# An antibody Fv on the helical face of a nucleotidyltransferase

The surface this binder covers belongs to a bacterial polymerase beta nucleotidyltransferase domain-containing protein. One helical stretch offers leucines, glutamines and a phenylalanine, another displays a row of glutamates, and beside them lie an asparagine-bearing loop and aspartates on strands.

Target sequence: MTPILDLTPTQQALLMQLMQQFIPGIRVWAFGSRVKGNARPSSDLDLVVFSKPSQRSQVFALQEALEESNLPFNVDLLIWDEIPDNFKTTIQNGFIELGVNAARKR

Starting Fv: VH: QVQLVQSGAEVKKPGASVKVSCKASGYTSEAYAMHWVRQAPGQGLEWMGRILVMVDLDKYAPRLQDRVTMTRDTSTSTVYMELSSLRSEDTAVYYCARLDLYNIELFYWGQGTTVTVSS VL: DVVMTQSPLSLPVTLGQPASISCKSSQSLLRTNGKTYLNWFQQRPGQSPRRLIYEASNRASGVPDRFSGSGSGTDFTLKISRVEAEDVGVYYCMQQLGGTLTFGQGTRLEIK

Structure prediction before any mutation:
Amino acid sequence: MTPILDLTPTQQALLMQLMQQFIPGIRVWAFGSRVKGNARPSSDLDLVVFSKPSQRSQVFALQEALEESNLPFNVDLLIWDEIPDNFKTTIQNGFIELGVNAARKR
Amino acid sequence: QVQLVQSGAEVKKPGASVKVSCKASGYTSEAYAMHWVRQAPGQGLEWMGRILVMVDLDKYAPRLQDRVTMTRDTSTSTVYMELSSLRSEDTAVYYCARLDLYNIELFYWGQGTTVTVSS
Amino acid sequence: DVVMTQSPLSLPVTLGQPASISCKSSQSLLRTNGKTYLNWFQQRPGQSPRRLIYEASNRASGVPDRFSGSGSGTDFTLKISRVEAEDVGVYYCMQQLGGTLTFGQGTRLEIK
Repeated sequence: MTPILDLTPTQQALLMQLMQQFIPGIRVWAFGSRVKGNARPSSDLDLVVFSKPSQRSQVFALQEALEESNLPFNVDLLIWDEIPDNFKTTIQNGFIELGVNAARKR
Repeated sequence: QVQLVQSGAEVKKPGASVKVSCKASGYTSEAYAMHWVRQAPGQGLEWMGRILVMVDLDKYAPRLQDRVTMTRDTSTSTVYMELSSLRSEDTAVYYCARLDLYNIELFYWGQGTTVTVSS
Repeated sequence: DVVMTQSPLSLPVTLGQPASISCKSSQSLLRTNGKTYLNWFQQRPGQSPRRLIYEASNRASGVPDRFSGSGSGTDFTLKISRVEAEDVGVYYCMQQLGGTLTFGQGTRLEIK
């Protein structure tokens, strides 16, 4: 059974549109409660981006756009290379890669 | 540097509509939020709503959502706010305020547009 | 809805003396991204507002260093170390969560 990201179709469309606008071509994983199937409508959306240091301004602009958006919850936007290794292991045990095909990648 | 220039003062009768424009001059990009804020005479600031310009996404204050519409014309770097079914309590100065999403320290205000609603 | 409460609402100050304005929010303005979405604005008589402070403590470009912001979570303070004549006006705190803006009632600063 493929994991399902717990967002409404409208919310997912907005997220994908903002990601395409600000961080085109950067890999993004969703993790946490909205991947595990136990999220509440107000639960945070946990994302990690695989950005380079030169792309930090794009990631911060995406973060501000998500804050200014109509999403009814917080979006936690982490940078893969800035999080602790034990947290990377936790994320790798339960994620969905966001993108055109929604295919999981290791 | 960005300047926001708003349309001129308006005098309206109750029940009419008003459409205020806000045009950016100088540097322009679509990565911004345009907020609208009004100030009744002698009163504080009241947020009306905003448009997230690069994705044409609006959000309105609940008290006004049935009467307010915000739109954009990217070809002229102009954002519009239209308020319908005007009442005397809508008499205020209407400001546009631009929040740049890449440089969040940049939050510019227009000069204001006085709208007077009187019978 | 987030409620923003300022005190005092009227602040007469002797020229050259410090001034302090308090702002409290009904809920935390700190997001998990580490940013605190609290802003301070100045509105001089007959003018549009201008931002003084963003993210609780960062001075906007062109704002004199006599202005400083501090605070965390729900309790915030704007300080002016030495009030000058051009500081007369109304000061607003503003929360910026979720793309909605809520202003405090305003604090009118006057030189006495």

Every structure and every verdict on binding here is computed, not measured. Numbering runs sequentially along each chain, without an antibody scheme. Binder residues are labelled heavy-chain or light-chain, and unlabelled ones are the target's. Each variant is built on and compared with the working design, the best so far.

## The target loop and its flanks

Heavy-chain Arg50→Tyr replaces a CDR-H2 residue that hydrogen-bonds to Asn70 and the Glu68 backbone. If this swap is made, the target is predicted to find the binder a far looser partner. No reliable pose emerges, but tyrosine probably cannot reproduce arginine's hydrogen bonds, and it brings no positive charge to this acidic surface.

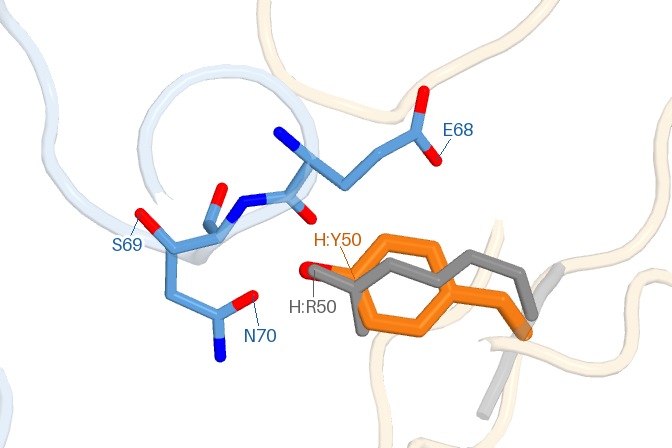
Heavy-chain Arg50→Tyr laid onto the earlier pose near Glu68, Ser69 and Asn70, with the old side chain gray, the new orange and target residues blue. Dashes in these pictures mark polar contacts in a single prediction; only those that persist from model to model count as bonds in the text.

Light-chain Gly98→Phe adds a ring where the CDR-L3 backbone hydrogen-bonds to Glu67. Predicted binding holds about steady, and the swap is not kept. The hydrogen bond survives and the ring rests on Pro72 and Phe73, which apparently offer room but little reward.

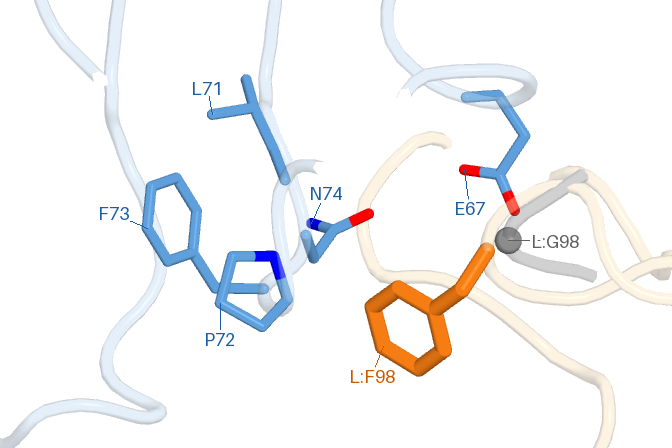
Light-chain Gly98→Phe beside Glu67, Pro72 and Phe73.

Heavy-chain Tyr102→Leu/light-chain Thr32→His alters a ring lying against Phe22 and Ala61 and a threonine grazing Asp44 and Asp76. The change is roughly neutral for computed binding and is set aside. Leucine keeps only Phe22, while histidine packs against Asn74 and hydrogen-bonds to it, so loss and gain may cancel.

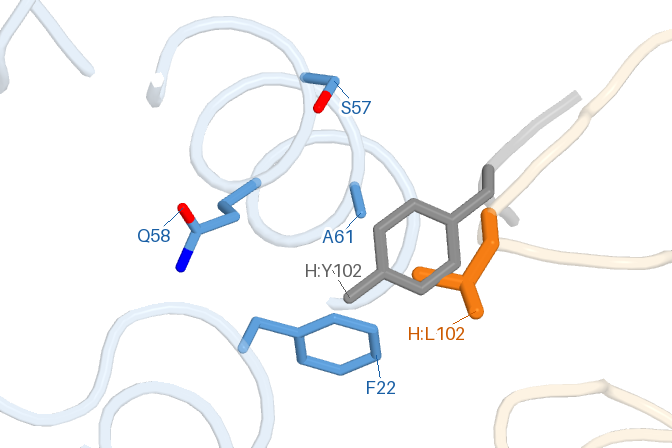
Heavy-chain Tyr102→Leu beside Phe22 and Ala61.

Heavy-chain Leu57→Lys puts a charge where leucine touches Leu14, Ser69 and Asn70. In this model, the swap appears to leave the binder much worse at binding. The pose is too uncertain to read, though a cation may sit poorly near heavy-chain Arg50 and heavy-chain Lys59.

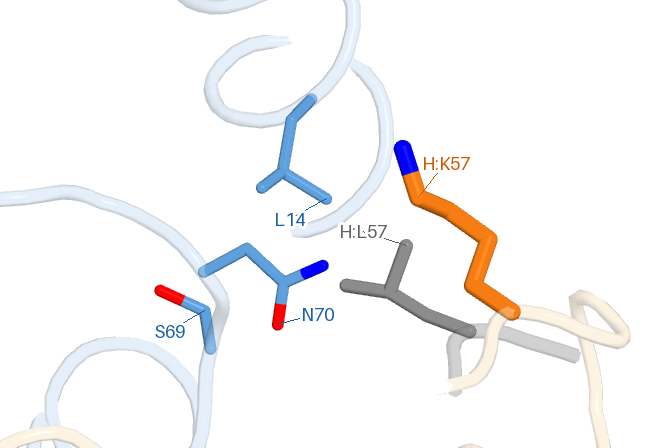
Heavy-chain Leu57→Lys laid onto the earlier pose near Leu14, Ser69 and Asn70.

## The leucine-bearing helix and the aspartate cluster

Heavy-chain Val55→Arg/Tyr102→Phe changes the valine on Gln17 and Leu18 and the ring on Phe22 and Ala61. This variant is expected to bind far less avidly than the working design. It cannot be placed with confidence. A long, charged side chain against Leu18 seems more disruptive than a missing hydroxyl, but the swaps are not separated.

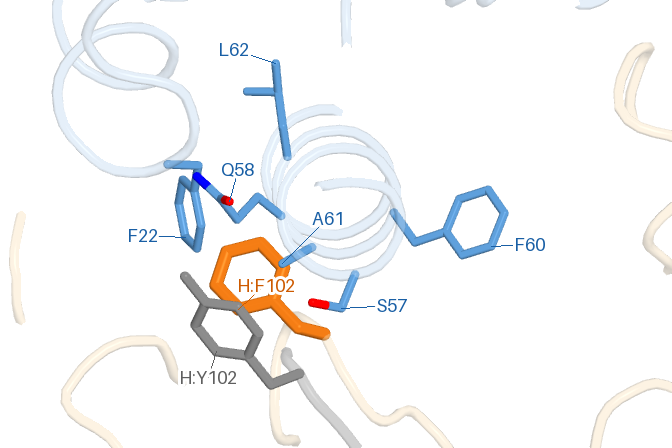
Heavy-chain Tyr102→Phe laid onto the earlier pose near Phe22, Ser57 and Ala61.

Heavy-chain Val55→Thr/Leu101→Arg alters the same valine and a CDR-H3 leucine lying on Glu64 and Ala65. With both engineered in, the target is predicted to find a much looser partner. Again there is no dependable pose. Both swaps put polar groups at packing positions, and either could be responsible.

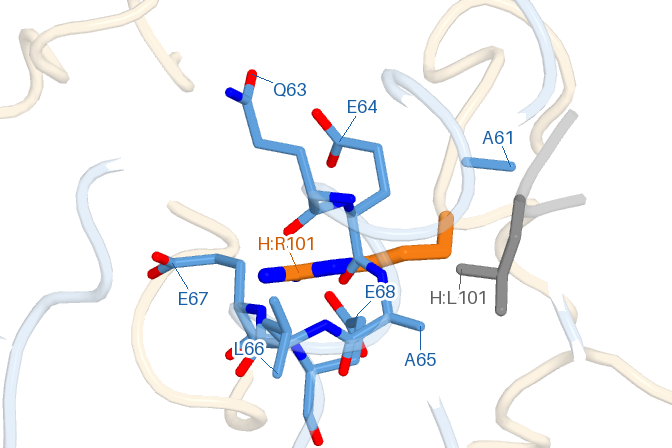
Heavy-chain Leu101→Arg laid onto the earlier pose near Glu64, Ala65 and Glu68.

Heavy-chain Val55→Ile, alone, adds one carbon to the side chain on Gln17 and Leu18. Predicted binding improves, and this becomes the working design. Isoleucine touches the same residues, probably filling the space better. Elsewhere, light-chain Glu55 no longer sits close to the like-charged Glu64, although some contacts with Glu68 lapse.

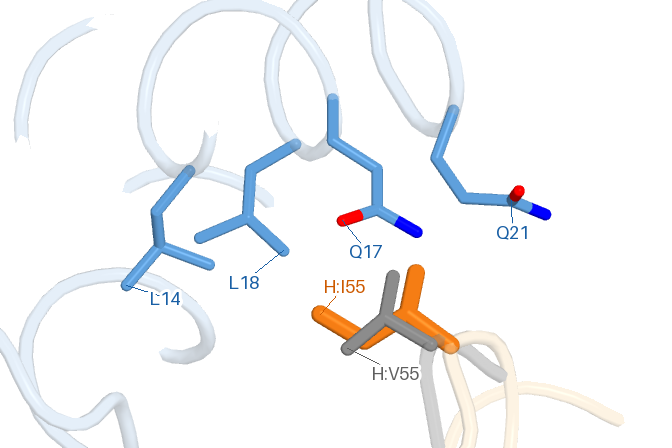
Heavy-chain Val55→Ile beside Gln17 and Leu18.

Heavy-chain Leu57→Glu/light-chain Thr32→Arg replaces the leucine on Leu14, Ser69 and Asn70 and a threonine now hydrogen-bonded to Asn74. The change helps modelled binding, and both swaps are carried forward. Glutamate keeps the packing and adds hydrogen bonds to the side chain and backbone of Asn70. Arginine forms salt bridges with Asp44, Asp46 and Asp76. Either match could account for the gain.

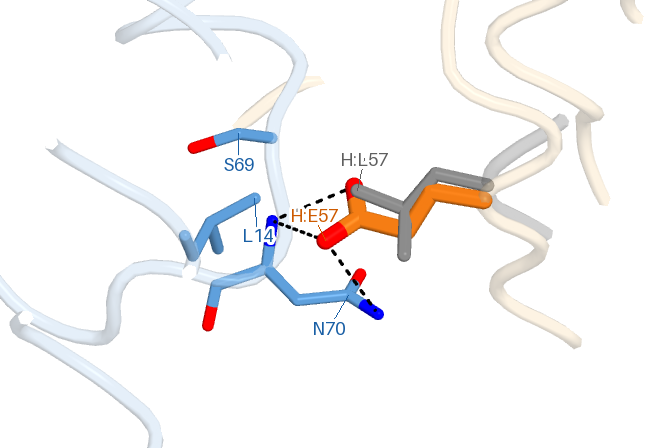
Heavy-chain Leu57→Glu beside Leu14, Ser69 and Asn70.

Heavy-chain Ile55→Ala/light-chain Leu97→Asn shortens the side chain now on Gln17, Leu18 and Gln21 and replaces one that only brushes Glu67. In this model, the pair appears to leave a far poorer binder. Alanine scarcely reaches the helix, while asparagine stays marginal, so lost packing is the likelier cause.

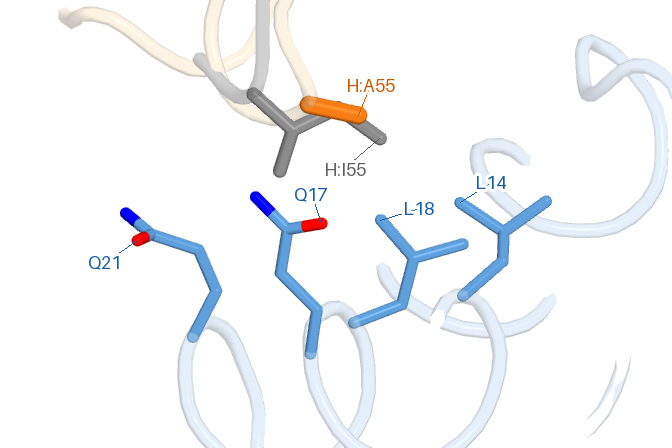
Heavy-chain Ile55→Ala beside Leu14, Gln17 and Leu18.

Heavy-chain Ile55→Val/light-chain Lys35→Arg trims that same isoleucine and exchanges a lysine salt-bridged to Glu64. The variant is expected to bind less avidly than the working design. Arginine preserves the bridge, but valine holds only Gln17. The earlier direct comparison of valine and isoleucine suggests that the shortening is to blame.

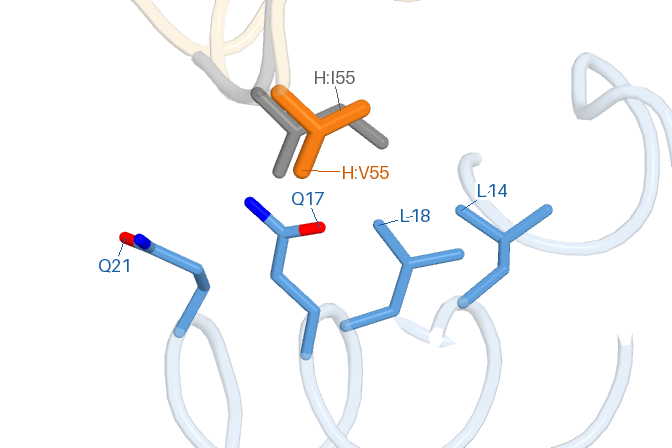
Heavy-chain Ile55→Val beside Gln17, Leu18 and Gln21.

## Around Phe22 and Gln63 of the target

Heavy-chain Met54→Tyr/light-chain Asn33→His puts rings in place of a methionine on Gln21 and Phe22 and an asparagine on Gln63. If both are introduced, the target is predicted to find a far looser partner. Tyrosine additionally reaches Leu18 and Ala65, and histidine stays on Gln63. These contacts do not explain the drop, though packing lost by heavy-chain Ile55 and heavy-chain Leu101 hints at crowding.

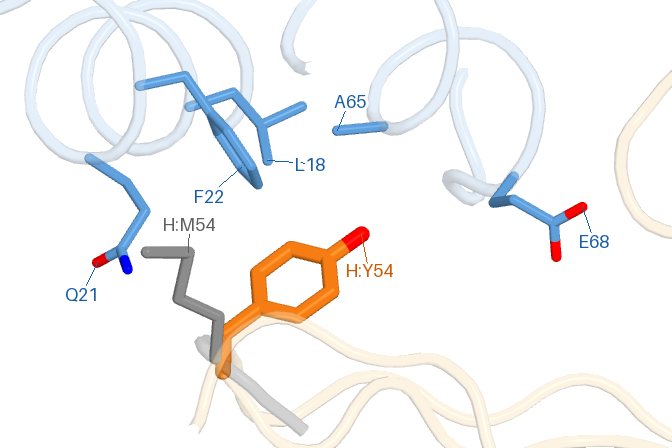
Heavy-chain Met54→Tyr beside Leu18, Gln21, Phe22 and Ala65.

Light-chain Asn33→Gln/Lys35→Leu changes the CDR-L1 residues that touch Gln63 and pair with Glu64. Computed binding deteriorates sharply. Glutamine hydrogen-bonds to the Val75 backbone instead, and leucine hardly meets the target. Removing a positive partner from Glu64 plausibly matters, although the glutamine may contribute.

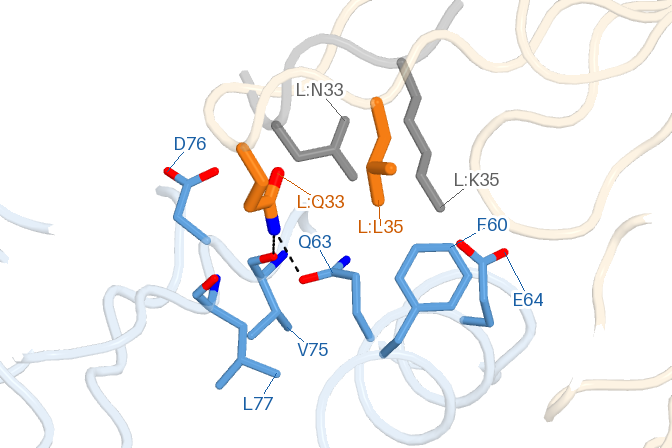
Light-chain Asn33→Gln/Lys35→Leu beside Gln63, Glu64 and Val75.

Heavy-chain Met54→Val/Asp58→Asn shrinks the residue on Gln21 and Phe22 and neutralizes one whose backbone hydrogen-bonds to Asn70. The change helps predicted binding, and both swaps join the working design. The contacts are unchanged and offer no explanation. A less flexible side chain might help, as might less negative charge facing an acidic target.

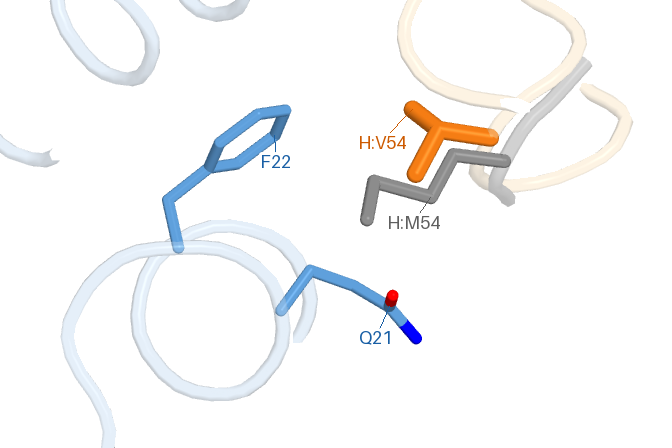
Heavy-chain Met54→Val beside Gln21 and Phe22.

## The row of glutamates

Light-chain Tyr37→Lys/Gly98→Arg replaces a tyrosine that hydrogen-bonds to Glu64 and leans on Glu67, along with the glycine whose backbone bonds to Glu67. In this model, the binder appears no better or worse, and neither swap is kept. Arginine retains the backbone bond and lies on Pro72 and Phe73. The new lysine pairs with Glu64 as light-chain Lys35 lets go, so one salt bridge may simply replace another.

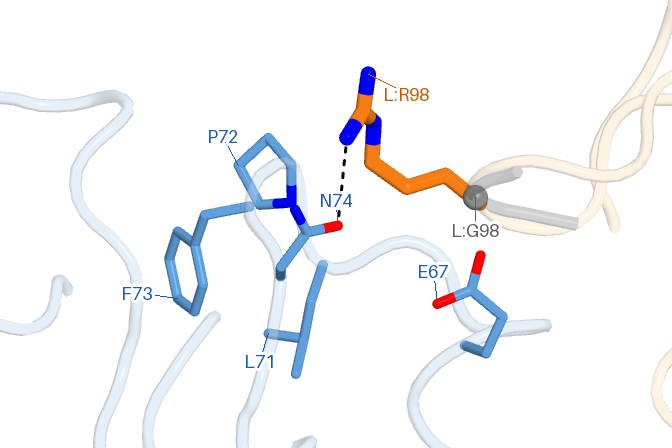
Light-chain Gly98→Arg beside Glu67, Pro72 and Phe73.

Heavy-chain Leu99→Lys/Tyr102→Trp alters a leucine against Glu68 and the ring now on Phe22, Ser57 and Ala61. The variant is expected to bind about as well as the working design, which stays as it is. Lysine bridges Glu64 and Glu68, and tryptophan adds Gln58. The cost of burying charge or fitting a larger ring may offset these gains.

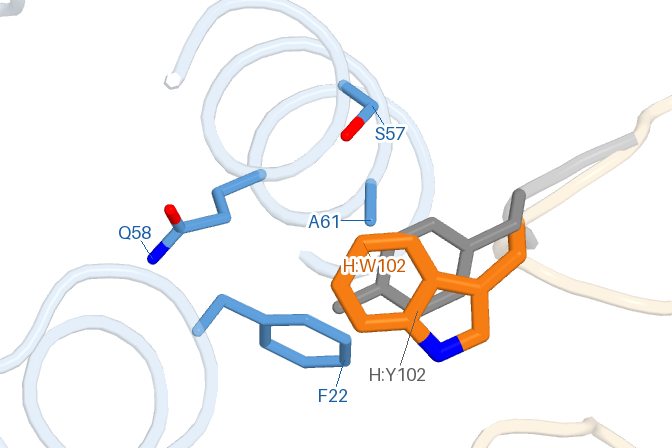
Heavy-chain Tyr102→Trp beside Phe22, Ser57, Gln58 and Ala61.

Heavy-chain Lys59→Leu/light-chain Gly99→Arg replaces a lysine that touches Asn70 and bonds to the Ser69 backbone, and a glycine bonded backbone to backbone with Glu67. Given these swaps, the target is predicted to find a looser partner. Leucine only skims Asn70, and arginine settles against that same residue. Both hydrogen bonds vanish, as does the one from light-chain Gly98, suggesting that CDR-L3 has shifted.

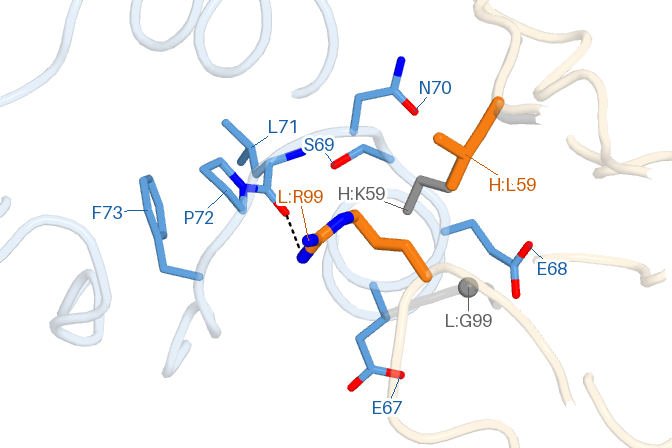
Heavy-chain Lys59→Leu/light-chain Gly99→Arg beside Glu67, Ser69 and Asn70.

Heavy-chain Leu99→Lys/light-chain Lys35→Arg revisits the leucine on Glu68 and the lysine paired with Glu64. Modelled binding improves, and both swaps are adopted. The new lysine bridges Glu64 and Glu68, while arginine keeps the Glu64 bridge and adds packing on Phe60. Each swap has appeared in a pair that brings no gain, so those partners may mask a benefit, or these two may work together.

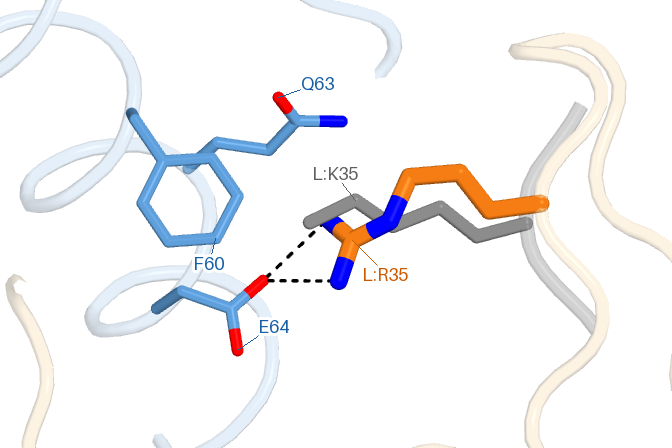
Light-chain Lys35→Arg beside Phe60, Gln63 and Glu64.

Heavy-chain Leu101→Phe/light-chain Gly99→Tyr enlarges a leucine on Phe22, Glu64 and Ala65 and the glycine bonded to the Glu67 backbone. The change hurts predicted binding. Phenylalanine adds Ala61 and Glu68, but tyrosine loses the backbone bond and makes little contact. Both replacements of this glycine break that bond, which suggests a need for glycine, though neither is tested alone.

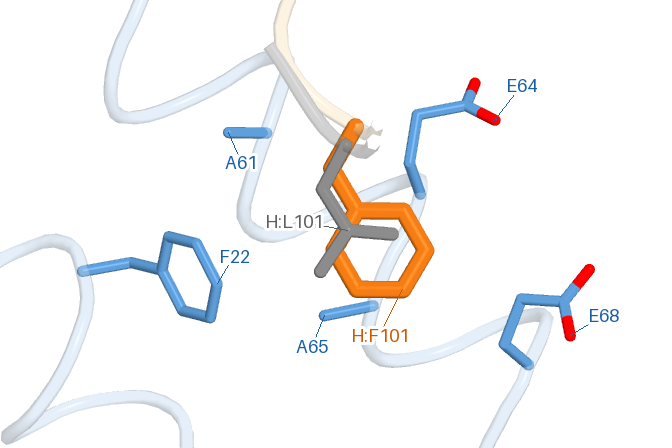
Heavy-chain Leu101→Phe beside Phe22, Ala61, Glu64, Ala65 and Glu68.

## The whole interface

The best design carries heavy-chain Met54→Val/Val55→Ile/Leu57→Glu/Asp58→Asn/Leu99→Lys and light-chain Thr32→Arg/Lys35→Arg. Its interface is confidently modelled, and its predicted binding is far better than that of the starting Fv.

Final sequence: VH: QVQLVQSGAEVKKPGASVKVSCKASGYTSEAYAMHWVRQAPGQGLEWMGRILVVIDENKYAPRLQDRVTMTRDTSTSTVYMELSSLRSEDTAVYYCARKDLYNIELFYWGQGTTVTVSS VL: DVVMTQSPLSLPVTLGQPASISCKSSQSLLRRNGRTYLNWFQQRPGQSPRRLIYEASNRASGVPDRFSGSGSGTDFTLKISRVEAEDVGVYYCMQQLGGTLTFGQGTRLEIK

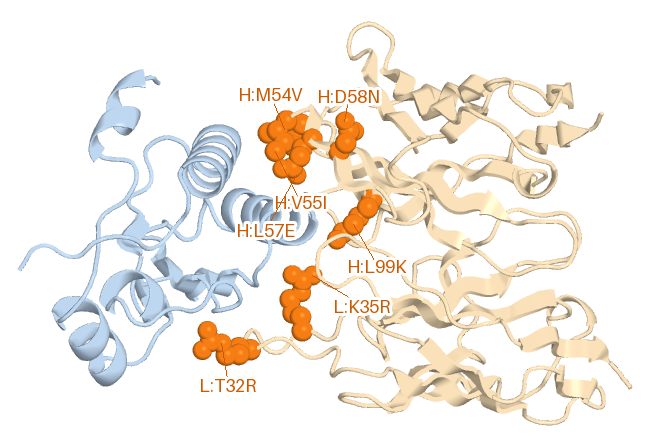
The final complex, with the target pale blue, the binder pale orange and side chains that differ from the start as orange spheres.

The predictions favor positive side chains placed directly against the target's acids: heavy-chain Arg50 at Glu68, heavy-chain Lys99 at Glu64 and Glu68, and light-chain arginines 31, 32 and 35 at Glu67, the aspartate cluster and Glu64, respectively. Around Leu18 and Phe22 they favor moderately sized aliphatic residues, with valine at heavy-chain 54, isoleucine at heavy-chain 55 and leucine at heavy-chain 101. Hydrogen bonds complete the fit, from heavy-chain Glu57 and heavy-chain Lys59 to the target loop and from the CDR-L3 backbone to Glu67. Light-chain 98 and heavy-chain 102 accept some variety without evident gain.

The predictions disfavor tyrosine at heavy-chain 50 and lysine at heavy-chain 57. Less certainly, because the evidence comes from paired swaps, they also disfavor tiny or polar residues at heavy-chain 55, an aromatic ring at heavy-chain 54, loss of the charge at light-chain 35, and a bulky replacement for light-chain Gly99.